Side-chain chemistry at the interface of a minibinder with HigA

The target is the HTH-type transcriptional regulator and antitoxin HigA from Betaproteobacteria: MNLSDIASHWVALHETLGLGGPIRDEAHYAQLLEVVDQLMDDVPGLESGPMGALVDVLADRIREYEDRVHPWPAQPLAPHELLHELMVEHGLTQSQLPEVGAQSVVSAVLAGKRALNLRQVKALARRFGVSVEVFAG

The starting design is an 89-residue minibinder: MERLRKIGKFIFREFKGHASRFYLIYKALLRKGISTEELVKEAAEVAKENLGEGEYRNILFLIERFANSKKSDEELLEKFREFLERRRR

Predicted starting complex, target first:
Amino acid sequence: MNLSDIASHWVALHETLGLGGPIRDEAHYAQLLEVVDQLMDDVPGLESGPMGALVDVLADRIREYEDRVHPWPAQPLAPHELLHELMVEHGLTQSQLPEVGAQSVVSAVLAGKRALNLRQVKALARRFGVSVEVFAG
Amino acid sequence: MERLRKIGKFIFREFKGHASRFYLIYKALLRKGISTEELVKEAAEVAKENLGEGEYRNILFLIERFANSKKSDEELLEKFREFLERRRR
Repeated sequence: MNLSDIASHWVALHETLGLGGPIRDEAHYAQLLEVVDQLMDDVPGLESGPMGALVDVLADRIREYEDRVHPWPAQPLAPHELLHELMVEHGLTQSQLPEVGAQSVVSAVLAGKRALNLRQVKALARRFGVSVEVFAG
Repeated sequence: MERLRKIGKFIFREFKGHASRFYLIYKALLRKGISTEELVKEAAEVAKENLGEGEYRNILFLIERFANSKKSDEELLEKFREFLERRRR
């Protein structure tokens, strides 16, 4: 491979994907997201090889744009809100969590008025089959 | 295992404005030759490094629940959409 071949391939990629500079706008961003989405479907073994490397390059460019234009705005659910999600999923009432305590204690925890202690966190993690990190904090 | 990868791909598509962070989590979920428990731990560490503690907890919650659920893929995706909607409020 020589410089002429390298330049030819690079120009083609620039014309197709705009990889010669930062993502320009939302239309360019949407185009690159679609390319990544399709590559994730159609390329086995993305963890290694040249197509995986291409996806990594695209992801890096997308990350730069997202950090600049789409800052991470999420308001994550608190541990007590995640507990509520698990209760709904399992059809549990506030009287059915002896790991936390009596119904009044559970009610206070779910309202965010009382924090879970470490013992309660460990017991809930065991019961629901999730990591203790889910309830910590 | 295959369900984890499917859900990881779905998360990537649903978080269009933040897709690069979820691509890294999805990539961690592609790893073969290790247990589901190890896979979840690796994906959680990637989430912590890229999303922070609050989002790490929420993504870990989703991944672990979906890895072990007996619900259909359609039911899980619906619950995931509901989870995302609450976070946007």

The site extends from a helical face of HigA, which mixes hydrophobic residues such as Val36 and Met40 with acids such as Asp37, Asp56 and Glu66, across the loop bearing Trp72, to a surface around Leu82 and Val134. All structures and binding outcomes here are computational estimates, and none has been measured. Each step mutates the best design so far, called the parent sequence.

The first step puts glutamine in place of the binder's Arg57 and tyrosine in place of Leu60, both in helix 4, and is expected to reduce affinity. In the parent sequence both pack against the target's Val134, and Arg57 hydrogen-bonds to the backbone of Ala136. The mutant has no reliably modelled pose, so either the shorter reach of glutamine or the bulk of tyrosine could be responsible.

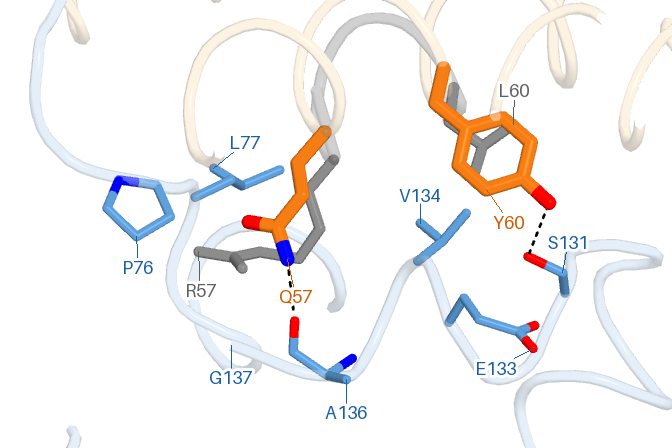
Gln57 and Tyr60 near the target's Ser131, Glu133, Val134 and Ala136, with old side chains gray, new ones orange and target residues blue. Throughout, dashed lines are the polar contacts of just the one model drawn; the text goes by what most predictions agree on, which may be fewer bonds.

Histidine in place of Arg21, in binder helix 2, is predicted to destabilize the complex. The arginine lies close to the like charge of the target's Arg63, but it also forms a salt bridge with Asp67 and rests against Trp72. The mutant cannot be placed with confidence; histidine, shorter and mostly neutral, probably cannot keep that bridge.

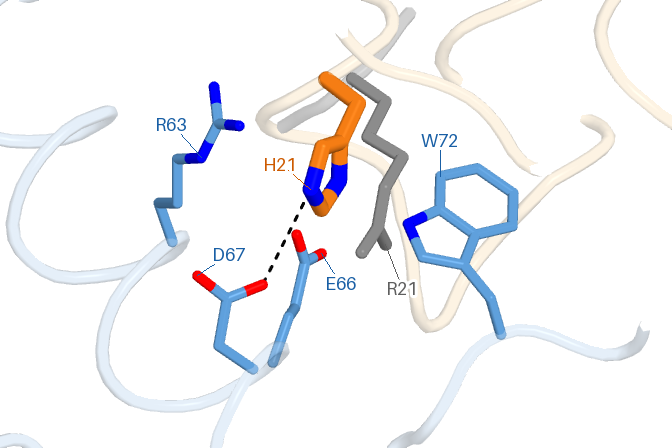
Histidine in place of Arg21, with the target's Arg63, Asp67 and Trp72.

Arginine in place of Lys27, further along the same helix, is also expected to reduce affinity. Lysine pairs with the target's Asp56 and lies against Glu47. Since the charge is conserved, the broader guanidinium group may fit poorly, but no dependable pose is available to show this.

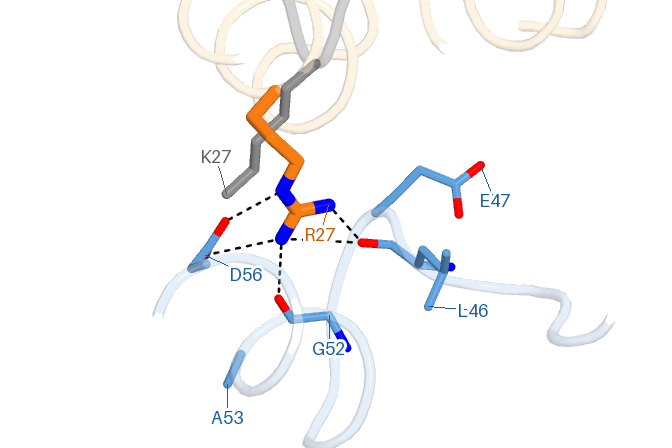
Arginine in place of Lys27, with the target's Glu47 and Asp56.

With valine in place of Glu64 in binder helix 4, the complex is predicted to be less stable. Glutamate packs against the target's Val130 and hydrogen-bonds to both the backbone and the side chain of Ser131. The new binding mode is uncertain, but a valine side chain can form no such bonds.

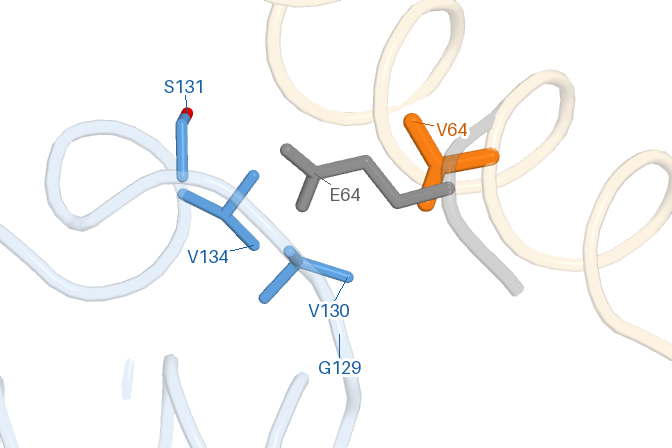
Valine in place of Glu64, with the target's Val130 and Ser131.

The next step combines valine in place of Ser20 with histidine in place of Tyr23, both in binder helix 2, and is expected to reduce affinity. Serine hydrogen-bonds to the target's Glu66, while tyrosine covers Met40, Val55 and Ala59 and bonds to Asp56. Valine lacks the hydroxyl and histidine offers less hydrophobic surface, but the mutant gives no credible pose and the effects cannot be separated.

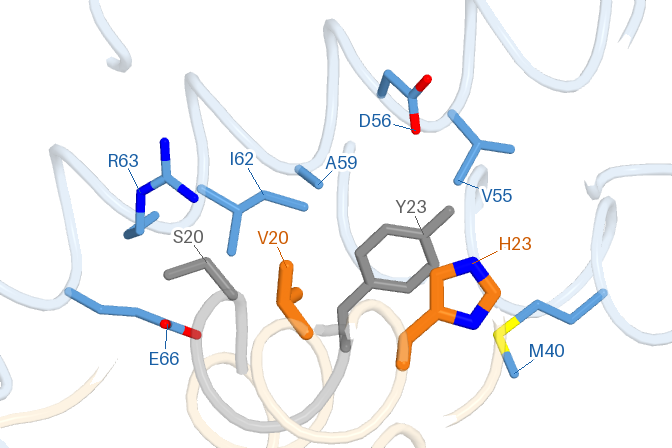
Val20 and His23, with the target's Met40, Asp56, Ala59 and Glu66.

Leucine in place of Glu55, in binder helix 4, is predicted to stabilize the complex. Both side chains pack against the target's Trp72, so the likely gain is in the quality of that contact: a hydrocarbon suits the indole ring and avoids the cost of partly burying a carboxylate. This design becomes the parent sequence.

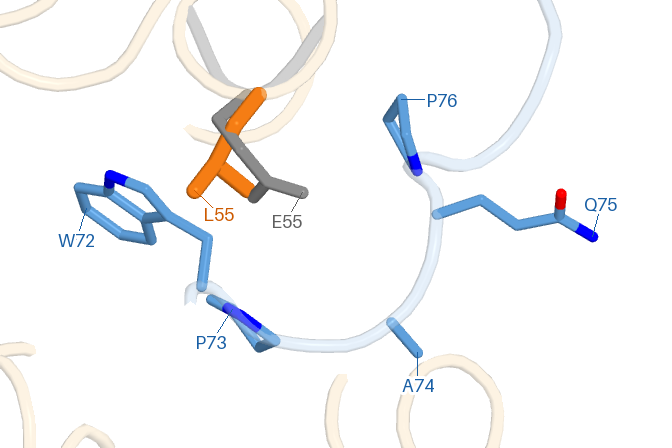
Leucine in place of Glu55, with the target's Trp72, Ala74 and Pro76.

Placing valine at both Tyr23 and Phe83 of the binder is expected to reduce affinity. Val23 only grazes the target's Val55 and Ala59 and loses Met40 and Asp56. In helix 5, Val83 keeps the target's Leu77 but no longer reaches Leu82 or Glu85. Valine appears too small to replace these rings, though the share of each is unknown.

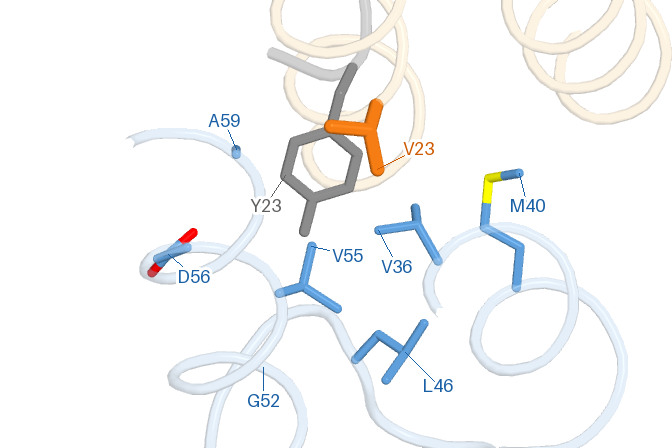
Valine in place of Tyr23, with the target's Met40, Val55, Asp56 and Ala59.

Glutamine in place of His18, in the loop before binder helix 2, leaves predicted affinity essentially unchanged. It gives up packing against the target's His70 but keeps the contacts with Glu66, Pro71, Trp72 and Pro73. The bond to Glu66 comes from the binder's backbone, which may explain the tolerance. The parent sequence retains histidine.

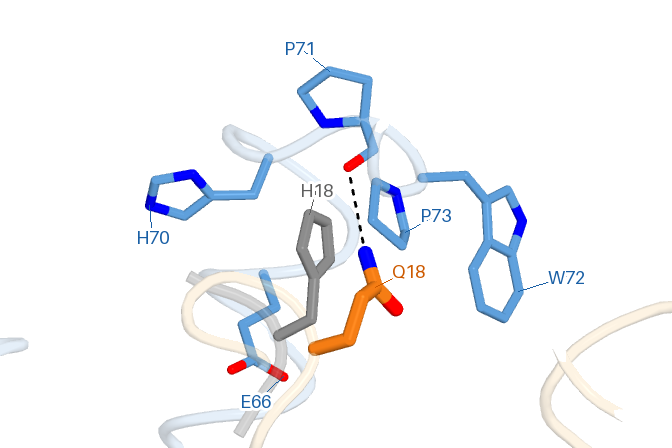
Glutamine in place of His18, with the target's Glu66, His70, Pro71 and Trp72.

Glutamine in place of the binder's Phe12, together with glutamate in place of Lys32, is predicted to destabilize the complex severely. Phe12, in helix 1, lies across the target's Val36, Asp37 and Met40, whereas Lys32, in a loop, only brushes Glu47. No trustworthy pose results. Losing the ring is a plausible cause, but a new negative charge near Glu47 could contribute.

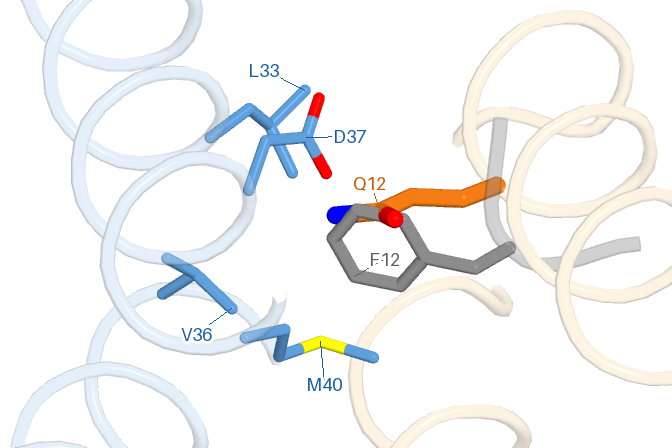
Glutamine in place of Phe12, with the target's Val36, Asp37 and Met40.

A large reduction in affinity is also expected from methionine in place of the binder's Ala19 with tyrosine in place of Arg86. Alanine sits against the target's Leu33, its backbone bonded to Glu66, and arginine forms a salt bridge with Glu85. Methionine may crowd the start of helix 2 and tyrosine removes the charge, though the mutant's pose is too uncertain to confirm either explanation.

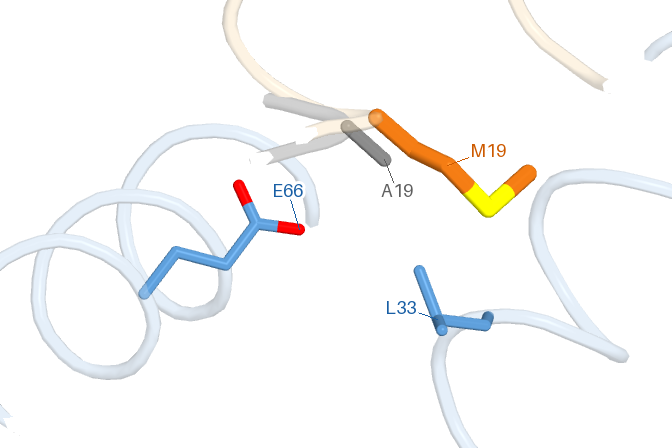
Methionine in place of Ala19, with the target's Leu33 and Glu66.

Glutamine in place of the binder's His18, now accompanied by leucine in place of Arg87 in helix 5, is expected to enhance affinity. Gln18 stays against the target's Trp72 and Pro73. Arg87 packs only on Leu77, whereas leucine also engages Pro76. Because Gln18 alone makes no evident difference, the gain probably comes from matching leucine to this nonpolar patch. Both mutations enter the parent sequence.

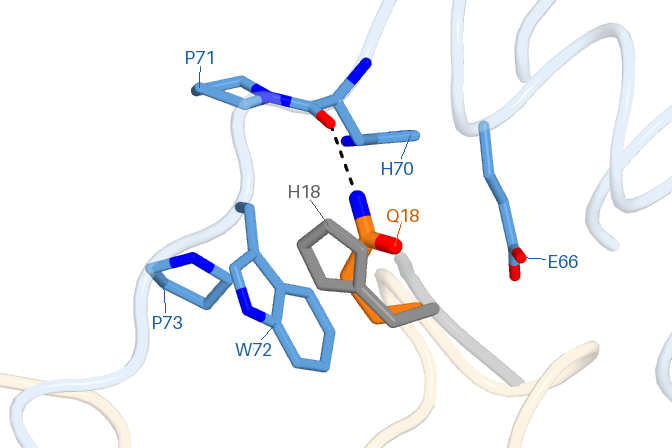
Glutamine in place of His18, with the target's His70, Trp72 and Pro73.

A broader step puts leucine in place of the binder's Phe12, alanine in place of Tyr23, glutamate in place of Asn50 and isoleucine in place of Arg57, and is predicted to destabilize the complex. Glu50 turns a hydrogen bond with the target's Arg63 into a salt bridge. However, Leu12 loses Met40, Ala23 makes only glancing contact, and Ile57 trades hydrogen bonds to the backbone of Glu133 and Ala136 for packing on Val134. Together the losses seem to outweigh the new ion pair.

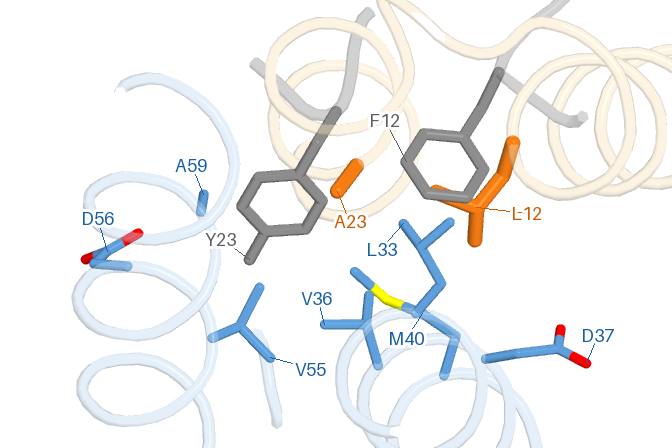
Leu12 and Ala23, with the target's Val36, Asp37, Met40 and Val55.

Methionine in place of the binder's Phe22, threonine in place of Leu30, tyrosine in place of Thr36 and isoleucine in place of Leu51 are together expected to enhance affinity. Positions 22 and 30 give up contact with the target's Trp72 and Leu46, position 36 remains off the interface, and Ile51 still packs on Trp72. Elsewhere, the binder's Arg5 gains a salt bridge with Asp41 and Leu55 reaches Pro76, while Tyr23 loses its bond to Asp56. These contacts do not clearly explain the gain, and no single mutation can be credited. All four are carried forward.

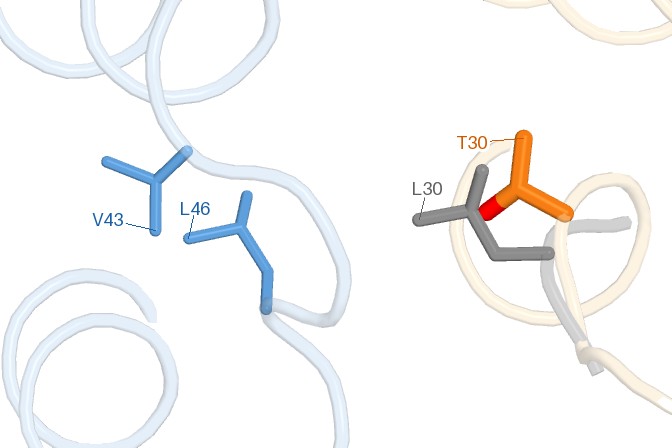
Threonine in place of Leu30, with the target's Val43 and Leu46.

Phenylalanine in place of the binder's Leu87 is predicted to destabilize the complex. Leucine packs on the target's Pro76 and forms a main-chain hydrogen bond with Gln75; phenylalanine loses both and lies against Leu77 and Glu81 instead. Distant bonds to Asp37 and Asp41 also disappear, suggesting that the larger ring shifts the binder.

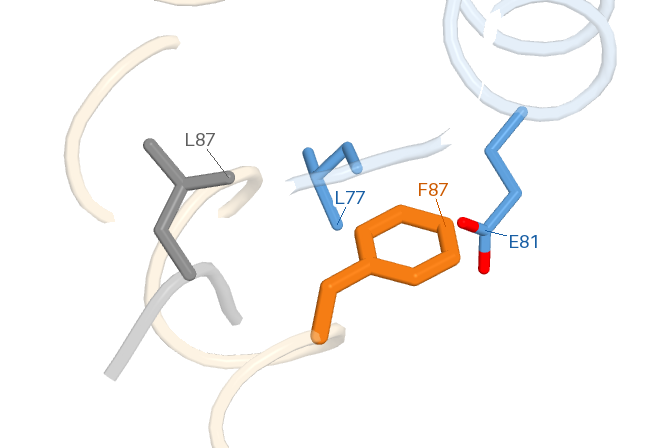
Phenylalanine in place of Leu87, with the target's Leu77 and Glu81 and the old binder superposed on the new pose.

Isoleucine in place of the binder's Gln18, with arginine in place of Ser20, is expected to reduce affinity sharply. Both positions lose their hydrogen bonds to the target's Glu66. Arg20 gains a salt bridge with Asp60 but brings its charge close to Arg63. The pair probably unseats the start of helix 2 from Glu66, where serine fits compactly.

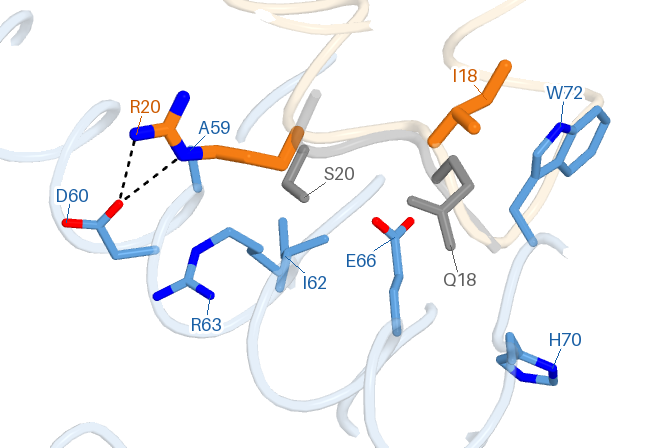
Ile18 and Arg20, with the target's Asp60, Arg63, Glu66 and Trp72.

Aspartate in place of Phe15, in the loop after binder helix 1, is predicted to destabilize the complex. Phenylalanine packs against the target's Trp72, and aspartate makes no lasting contact. As at position 55, the indole appears to prefer a nonpolar neighbour to a carboxylate.

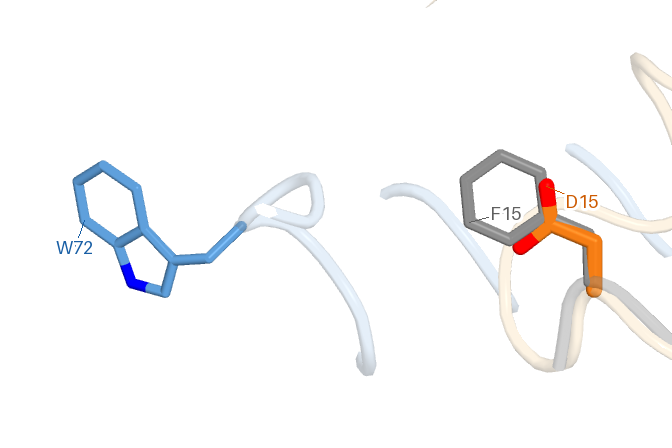
Aspartate in place of Phe15, with the target's Trp72.

Tryptophan in place of the binder's Arg21 is predicted to destabilize the complex markedly. It escapes the like charge of the target's Arg63 and packs on Trp72, but forfeits the salt bridge with Asp67, and the binder's Arg5 and Lys9 lose bridges to Asp41 and Asp37. Taken with the histidine result, this suggests that a ring cannot substitute for the ion pair.

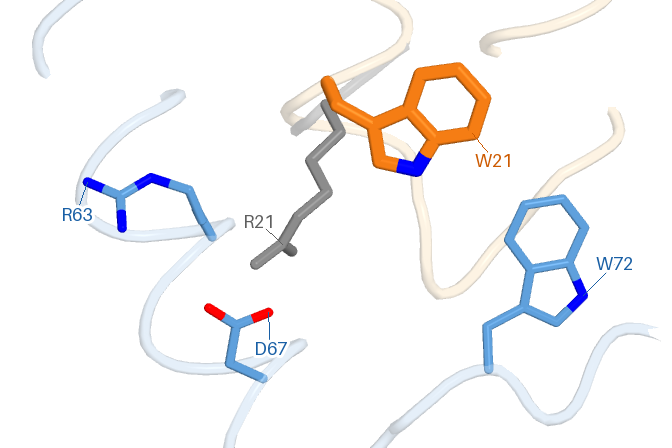
Tryptophan in place of Arg21, with the target's Arg63, Asp67 and Trp72.

Restoring histidine in place of the binder's Gln18 has no appreciable effect on predicted affinity. Either residue packs on the target's Trp72 and bonds to Glu66 through its backbone, so the two again appear interchangeable. Glutamine is retained.

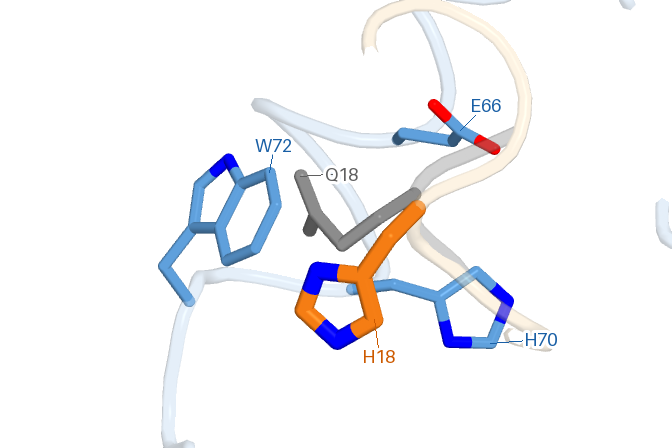
Histidine in place of Gln18, with the target's Glu66, His70 and Trp72.

The best design carries Gln18, Met22, Thr30, Tyr36, Ile51, Leu55 and Leu87. It has a confidently modelled interface and is expected to have much higher affinity than the starting design: MERLRKIGKFIFREFKGQASRMYLIYKALTRKGISYEELVKEAAEVAKENIGEGLYRNILFLIERFANSKKSDEELLEKFREFLERLRR

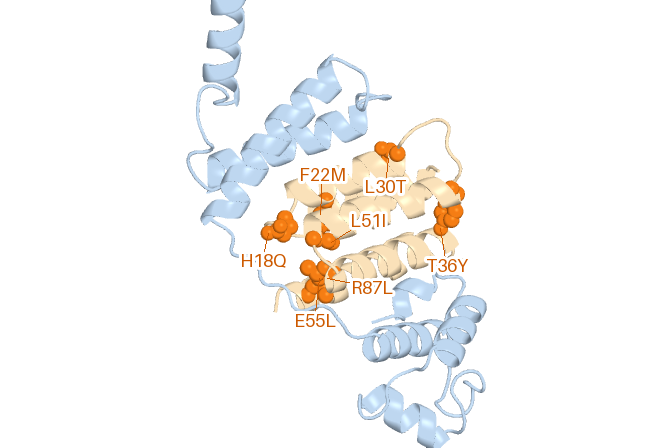
The whole final complex, with the target pale blue, the binder pale orange and side chains that differ from the start as orange spheres.

Against HigA, the predictions favor nonpolar side chains around the target's Trp72 and Pro76: phenylalanine at binder position 15 and leucine at 55 and 87. Acids at 15 or 55 and phenylalanine at 87 are best avoided. They also favor keeping the binder's Phe12 and Tyr23 over the target's Met40, although smaller residues there are tested only alongside other mutations.

Among polar contacts, the predictions favor the binder's Arg21 for the target's Asp67, Lys27 rather than arginine for Asp56, and Glu64 for Ser131. On evidence from combined mutations, they also favor small Ala19 and Ser20 beside Glu66, and Arg57 for the backbone of Ala136. Position 18 accepts histidine or glutamine. A new salt bridge or aromatic contact is not expected to help when it comes at the cost of these anchors.